Researcher: The target is a UBP-type domain-containing protein from the Terrabacteria group: MRYDATVIDPTVPPSGTGCVECDEVGGWWLHLRRCASCGHIGCCDNSPAQHATAHAAVTGHPVIRSFEPGEDWFWDYRTDSFMHGPPLAPPLHHPLDQPVPGPRGRVPADWRSRLNP

The starting design is a 92-residue minibinder: NKKMTKKELIEFLDEHDEFLKSKTDEDKEEIKMAIFELGMKVGKFNRDVKDNRVFELDMRLDDAIHEEEIDINKILKIFLELKKRVIELLNQ

Computed backbone of the complex, before any changes:
């Protein structure tokens, strides 16, 4: 066994292509994270609402994987560190044509102004 | 309970300061991983504090590491502003 099956279920596909909670409330996200236990897709801590961290706190699911193209890192909230994990059920990232930040139509036009004070 | 103490967060920032100062533009993957780790820990800190300046600086670092070419001097400049702001907030 190459992973902790009590906290990682590699057979569970991601919940969708966007942050579950942002889609419910009309929010927007910078980057997406995938819960390695249940496949929940949530927005990263650089996003306004930080839904991936909230999901981990509520569920106790301690491991996420990046859902960004070209990234394969896992993070373990128990140790506050990167870890290795198994291949997860596809898809491994959001669609390449999905904008970052996203989703289309909910990102404030001036979102970049915070980067150029 | 994995919450970092004030001292642990300052030590983490000091270690990242030294790490980033040791790198060049050629160390792209190491720099990206360091900034990802920074984002995770500072983001956790800022979840409670909700400081807009920390949020803005985190997003500027994220944008900088997703550029095709890494500019370590730009990244270091943004990181030092972030470190300064976090330390200010910890001392309030």
């Amino acid at each position: 066994m190459r992973y902790d099956a009590t906290v990682i279920d590699p057979t569970v596909p991601p919940s969708g292509t966007g942050c579950v909670e942002c889609d419910e409330v009309g929010g927007w996200w910078l980057h997406l994270r995938r819960c390695a236990s249940c496949g929940h897709i949530g927005c990263c801590d650089n996003s306004p609402a930080q839904h991936a961290t909230a999901h981990a706190a509520v569920t106790g699911h301690p491991v996420i994987r990046s859902f960004e193209p070209g990234e394969d890192w896992f993070w373990d909230y128990r140790t506050d560190s990167f870890m290795h994990g198994p291949p997860l059920a596809p898809p491994l990232h959001h669609p390449l044509d999905q904008p970052v930040p996203g989703p289309r139509g909910r990102v404030p036009a001036d979102w970049r102004s915070r980067l150029n004070p | 309970n994995k919450k970092m103490t004030k001292k642990e967060l300052i030590e983490f920032l000091d270690e990242h300061d030294e790490f980033l100062k040791s790198k060049t533009d050629e160390d792209k993957e190491e720099i990206k991983m360091a900034i990802f780790e920074l984002g995770m820990k500072v983001g956790k800190f800022n979840r409670d504090v909700k400081d807009n300046r920390v949020f803005e600086l985190d997003m500027r670092l994220d944008d900088a590491i997703h550029e095709e070419e890494i500019d370590i001097n730009k990244i270091l400049k943004i990181f030092l502003e972030l470190k300064k702001r976090v330390i200010e907030l910890l001392n309030q």

How does it sit?

Modeller: All structures and binding outcomes here are computed, not measured. The binder's second helix lays M33, F36, E37 and M40 across the target's aromatic patch of W73, W75 and F82. Its third helix meets target L30, H31, N46, W111 and L115. Salt bridges join binder K44 to target D80 and binder D63 to target R112.

Researcher: Binder E56 has no stable contact, while H66 rests against target H31 and hydrogen-bonds to E71. Explain what E56I with H66K does to predicted binding.

Modeller: It greatly enhances predicted binding, and this mutant becomes the current lead. I56 meets target R112, while K66 only grazes target H31 and V100. The binder shifts, adding contacts with target W73, Q50 and W111. That broader fit may explain the gain, but this mutant cannot separate the two changes.

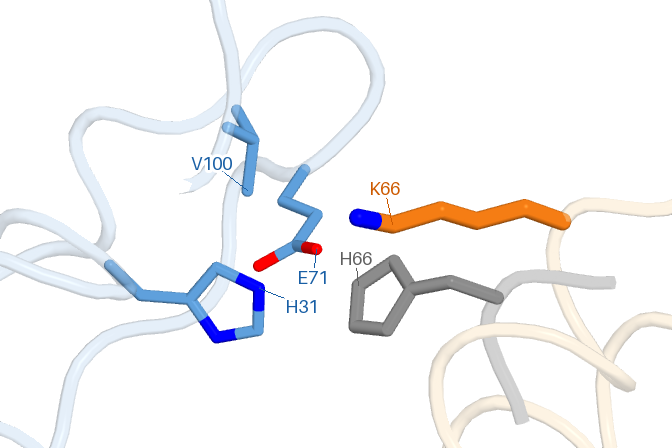
H66K beside target H31, E71 and V100, with the old side chain gray, the new one orange and target residues blue. Here and below, any dashes link polar atoms that lie close in one sampled model; some don't hold up in repeat predictions, and the text doesn't count them.

Researcher: Binder D51, in a loop, brushes target L115. Does D51K weaken or strengthen modelled binding?

Modeller: It weakens modelled binding. K51 finds no steady partner, and the binder moves. Binder N46 gains a hydrogen bond to target N46, but binder K41 loses its packing against target W75 and D80. The charge reversal may unsettle the overall fit.

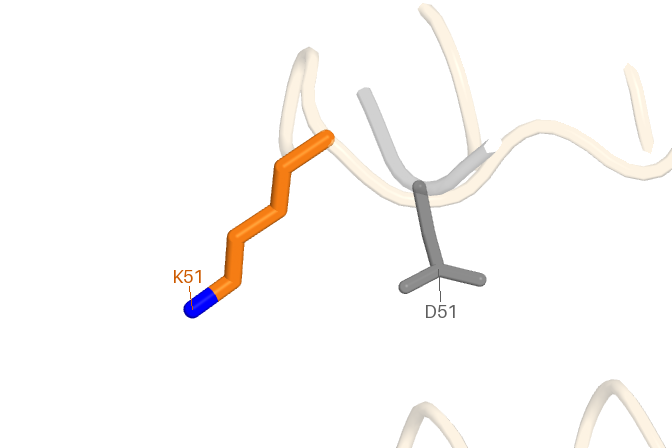
D51K, with no target residue near enough to draw.

Researcher: In the binder's second helix, G39 grazes target N46, and G43 grazes target D45 and N46. Does G39T with G43H weaken predicted binding?

Modeller: Yes, the predicted loss is large. T39 has no lasting contact, although H43 lies against both target residues and hydrogen-bonds to N46. Added bulk may be awkward here, but neither change can be blamed alone.

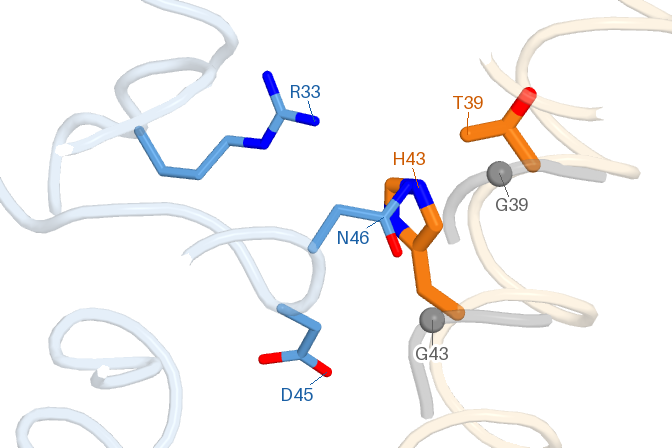
G43H and G39T with target R33, D45 and N46.

Researcher: Does G43A, at that same glycine skimming target D45 and N46, reduce predicted affinity?

Modeller: No, predicted affinity increases, and G43A joins E56I and H66K in the current lead. A43 nestles against target D45. Binder R47 gains a hydrogen bond to target Q50, while binder F55 and I56 reach target R114 and S113. A methyl group probably fills a small space and steadies the helix.

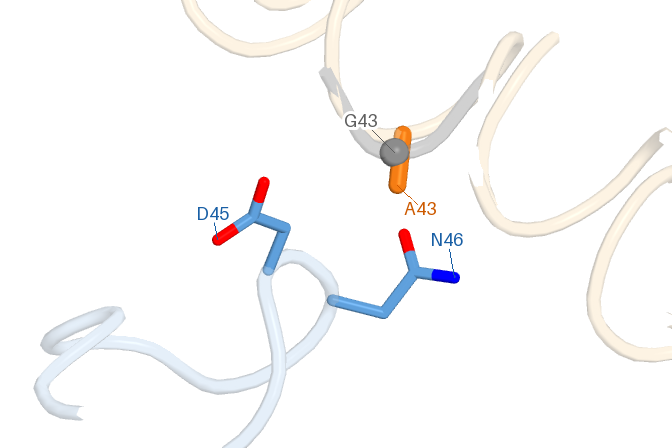
G43A with target D45 and N46.

Researcher: Binder A43 now touches target D45. So if I introduce A43K, does computed binding go down?

Modeller: Yes, computed binding drops sharply, and the binder cannot be placed reliably. Lysine could in principle pair with aspartate, but it is probably too long for this space.

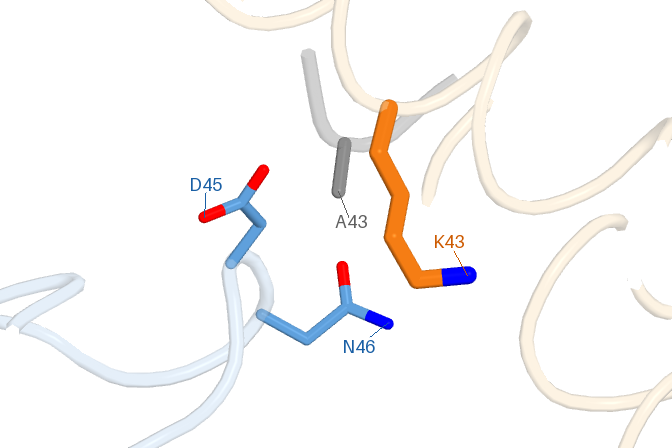
A43K with target D45 and N46.

Researcher: Binder M40, in the second helix, lies on target W73 and W75. After M40F, is predicted binding going down?

Modeller: Yes, it is predicted to fall a long way. F40 keeps both tryptophans and adds target I64, and binder K41 gains a salt bridge to target D80. However, other packing against target W75, D80 and R114 is lost. A rigid ring may fit less well than flexible methionine.

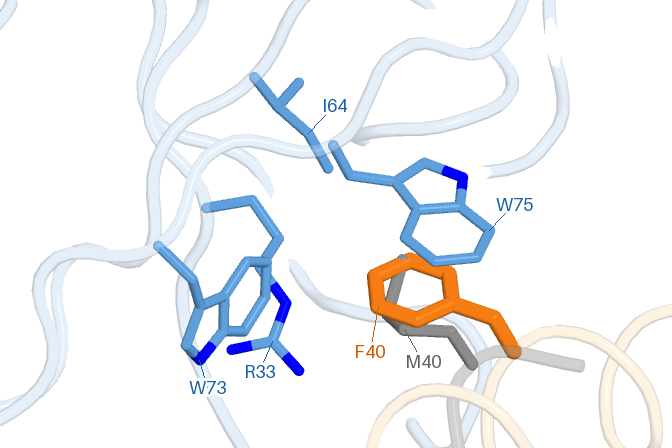
M40F with target R33, I64, W73 and W75.

Researcher: On that helix, F36 contacts target E71, W73 and F82, while K41 touches target W75 and hydrogen-bonds to D80's backbone. What does F36L with K41P do to modelled binding?

Modeller: It severely impairs modelled binding, leaving no trustworthy arrangement. Proline may disrupt the helix, and leucine may cover the aromatic patch poorly. Either could contribute.

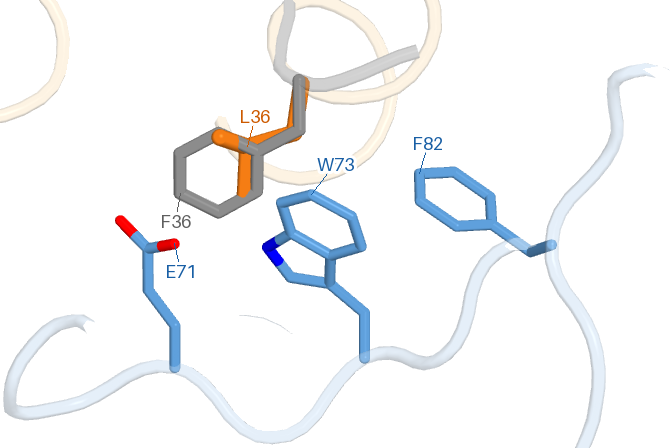
F36L, laid onto the earlier design's pose, with target E71, W73 and F82.

Researcher: Binder K2, in the opening loop, just reaches target D80. Does K2M weaken or strengthen predicted binding?

Modeller: Neither; predicted binding is about steady, so the current lead stays. M2 makes the same glancing contact, suggesting that this charge contributes little.

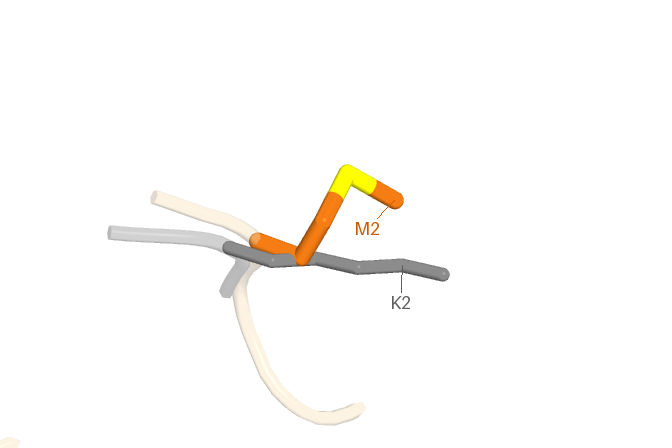
K2M, with no target residue near enough to draw.

Researcher: Binder F36 sits against target E71, W73 and F82, and binder K66 now hydrogen-bonds to target H31. Does F36M with K66I weaken computed binding?

Modeller: Yes, computed binding is far weaker, with no dependable placement. Losing the aromatic ring, the hydrogen-bonding amine, or both could be responsible.

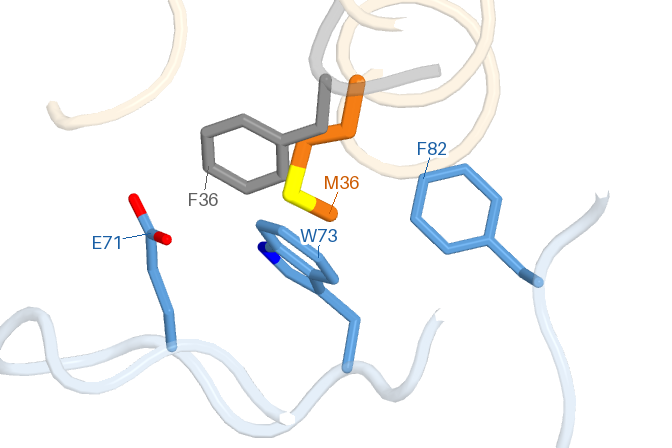
F36M with target E71, W73 and F82.

Researcher: Binder E37, in the second helix, leans on target W75 and F82. Does E37W reduce expected affinity?

Modeller: Yes, expected affinity decreases. W37 touches the same pair, but binder K41 loses its hold on target W75. The large ring may crowd its neighbour without gaining a partner.

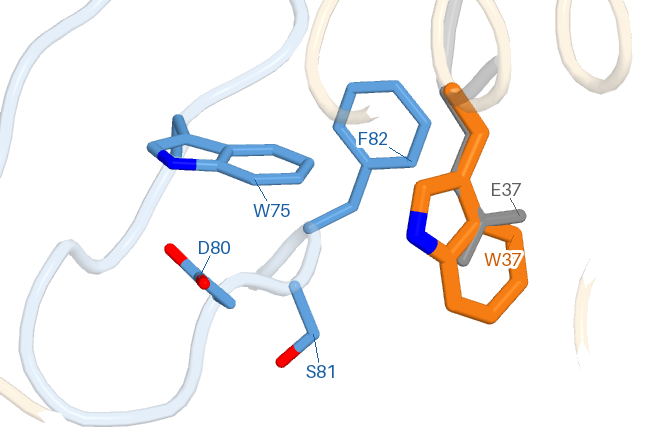
E37W with target W75, D80, S81 and F82.

Researcher: The binder's terminal N1 brushes target Y77. If I introduce N1Q, does predicted binding go down?

Modeller: No, it is predicted to hold roughly steady, and the change is not kept. Q1 only skims target A56 and Y77, probably too lightly to matter.

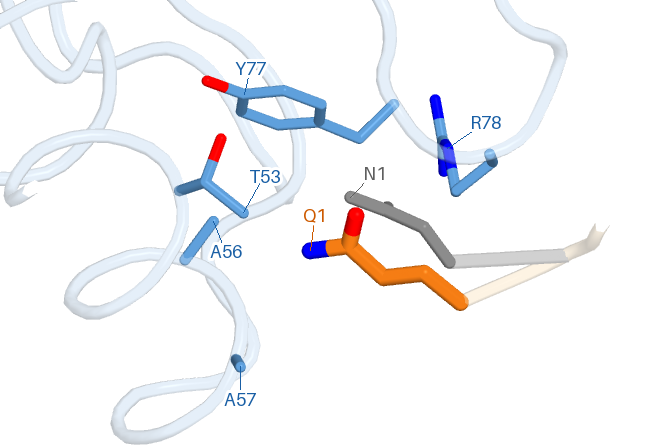
N1Q with target T53, A56, A57, Y77 and R78.

Researcher: Binder F55, in the third helix, sits among target N46, W111, R112, R114 and L115. After F55R, does modelled binding fall?

Modeller: Yes, modelled binding falls. R55 touches target N46 and L115 and hydrogen-bonds to their backbones, but loses the other three partners. The binder shifts and trades contacts, giving up its R47 hydrogen bond to target Q50. The new polar bonds apparently cannot replace the ring's broad packing.

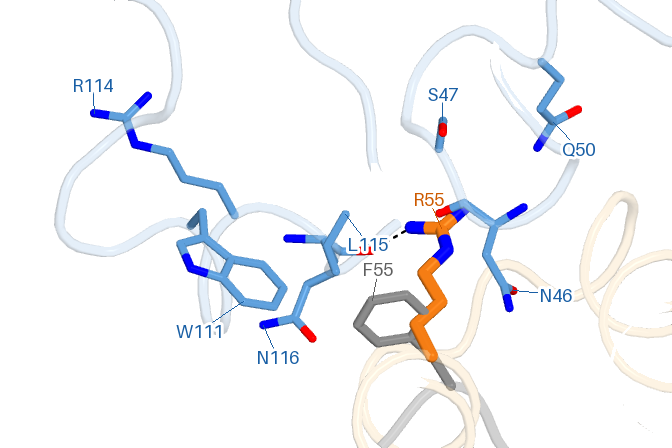
F55R with target N46, S47, Q50, W111, R114, L115 and N116.

Researcher: Binder K66, in the third helix, hydrogen-bonds to target H31. Explain what the reversal K66H does to predicted binding.

Modeller: It impairs predicted binding. H66 still bonds to target H31 and also rests against it, so local contacts do not explain the loss. The cause may be a shift that, despite new contacts elsewhere, separates binder M40 from target W73 and binder N52 from target R114 and L115.

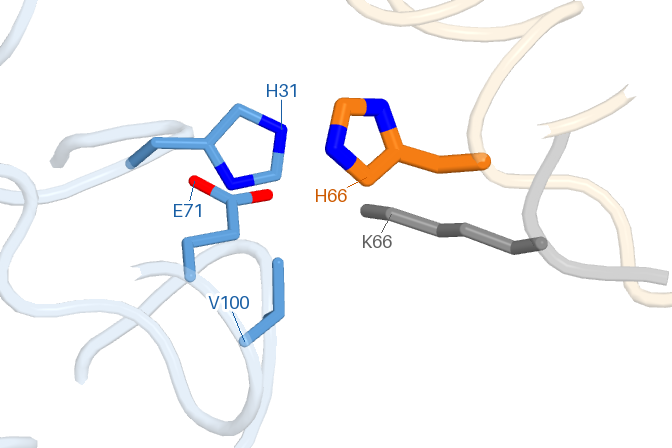
K66H with target H31, E71 and V100.

Researcher: Binder F36 covers target E71, W73 and F82. Binder N52, in the third helix, touches target R114 and hydrogen-bonds to L115's backbone. Does F36M with N52S weaken or strengthen computed binding?

Modeller: It greatly weakens computed binding. M36 keeps target W73 and F82 but loses E71, and S52 exchanges its partners for target N116. Both sites seem to loosen, though their shares are unknown.

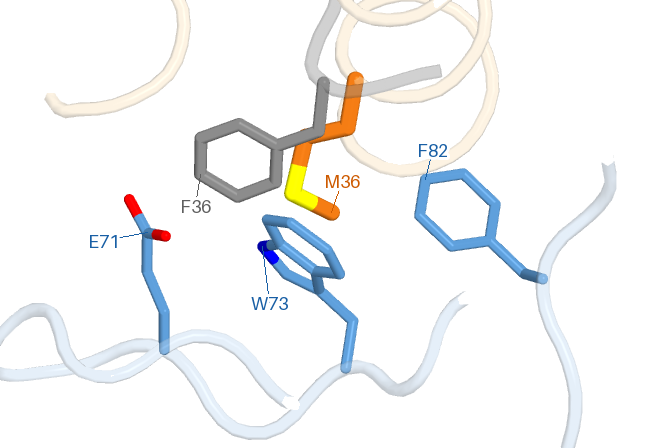
F36M with target E71, W73 and F82.

Researcher: In the binder's third helix, D63 forms a salt bridge with target R112, and K66 bonds to target H31. Does D63E with K66H weaken predicted binding?

Modeller: Yes, the predicted loss is large. E63 keeps the bridge, and H66 touches target H31 and bonds to E71, but the binder shifts and sheds contacts with target W73, W75 and D80. Since K66H alone costs less, the longer acid probably adds to the harm.

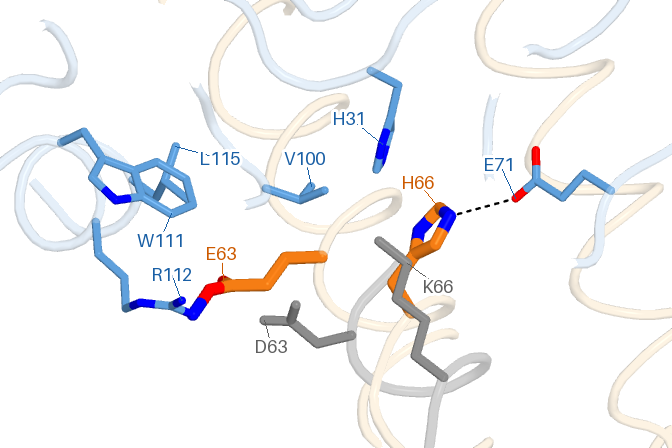
K66H and D63E with target H31, E71, V100, W111, R112 and L115.

Researcher: Binder K41, in the second helix, lies along target W75 and bonds to D80's backbone. Does K41W reduce expected affinity?

Modeller: No, expected affinity seems steady, and the current lead stays. W41 preserves both interactions and adds packing against target D80, which may explain why it is tolerated.

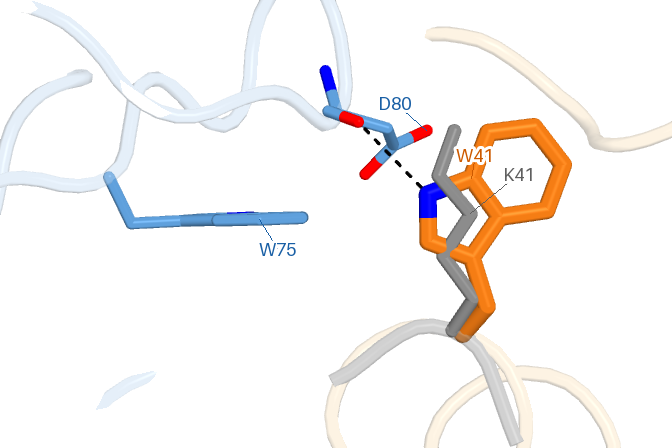
K41W with target W75 and D80.

Researcher: Which design is best overall?

Modeller: The mutant carrying G43A, E56I and H66K, which has a confidently modelled interface and is predicted to bind far better than the start: NKKMTKKELIEFLDEHDEFLKSKTDEDKEEIKMAIFELGMKVAKFNRDVKDNRVFILDMRLDDAIKEEEIDINKILKIFLELKKRVIELLNQ

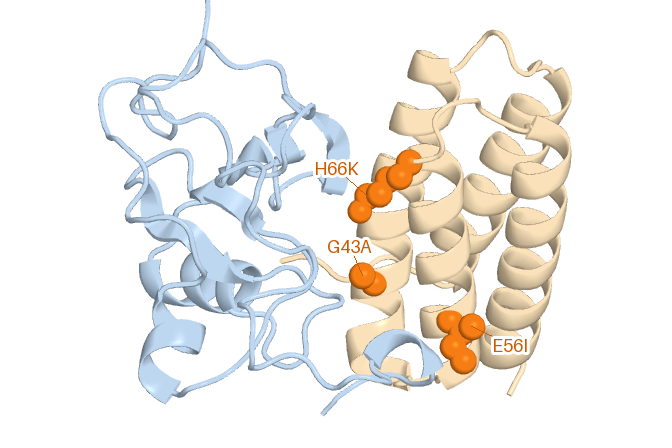
The whole final complex, target pale blue and binder pale orange, with side chains that differ from the start as orange spheres.

Researcher: What does this target want from a binder?

Modeller: On the binder's second helix, the predictions favor M33, F36, E37 and flexible M40 over the target's aromatic patch, although F36 is never changed alone. They favor small A43 against target D45, with positive K44 and R47 pairing with target D80 and D45.

On the third helix, they favor aromatic F55 and hydrophobic M59 around target W111, the short acid D63 opposite target R112, and lysine at 66 beside target H31. Polar N52 and hydrophobic I56 belong to this binder surface too, though their individual worth is unresolved.

The predictions argue against lysine at binder positions 43 and 51, bulky rings at 37 and 40, arginine at 55, and probably proline within the second helix. Extra contacts at one site seem to offer little when they cost packing elsewhere.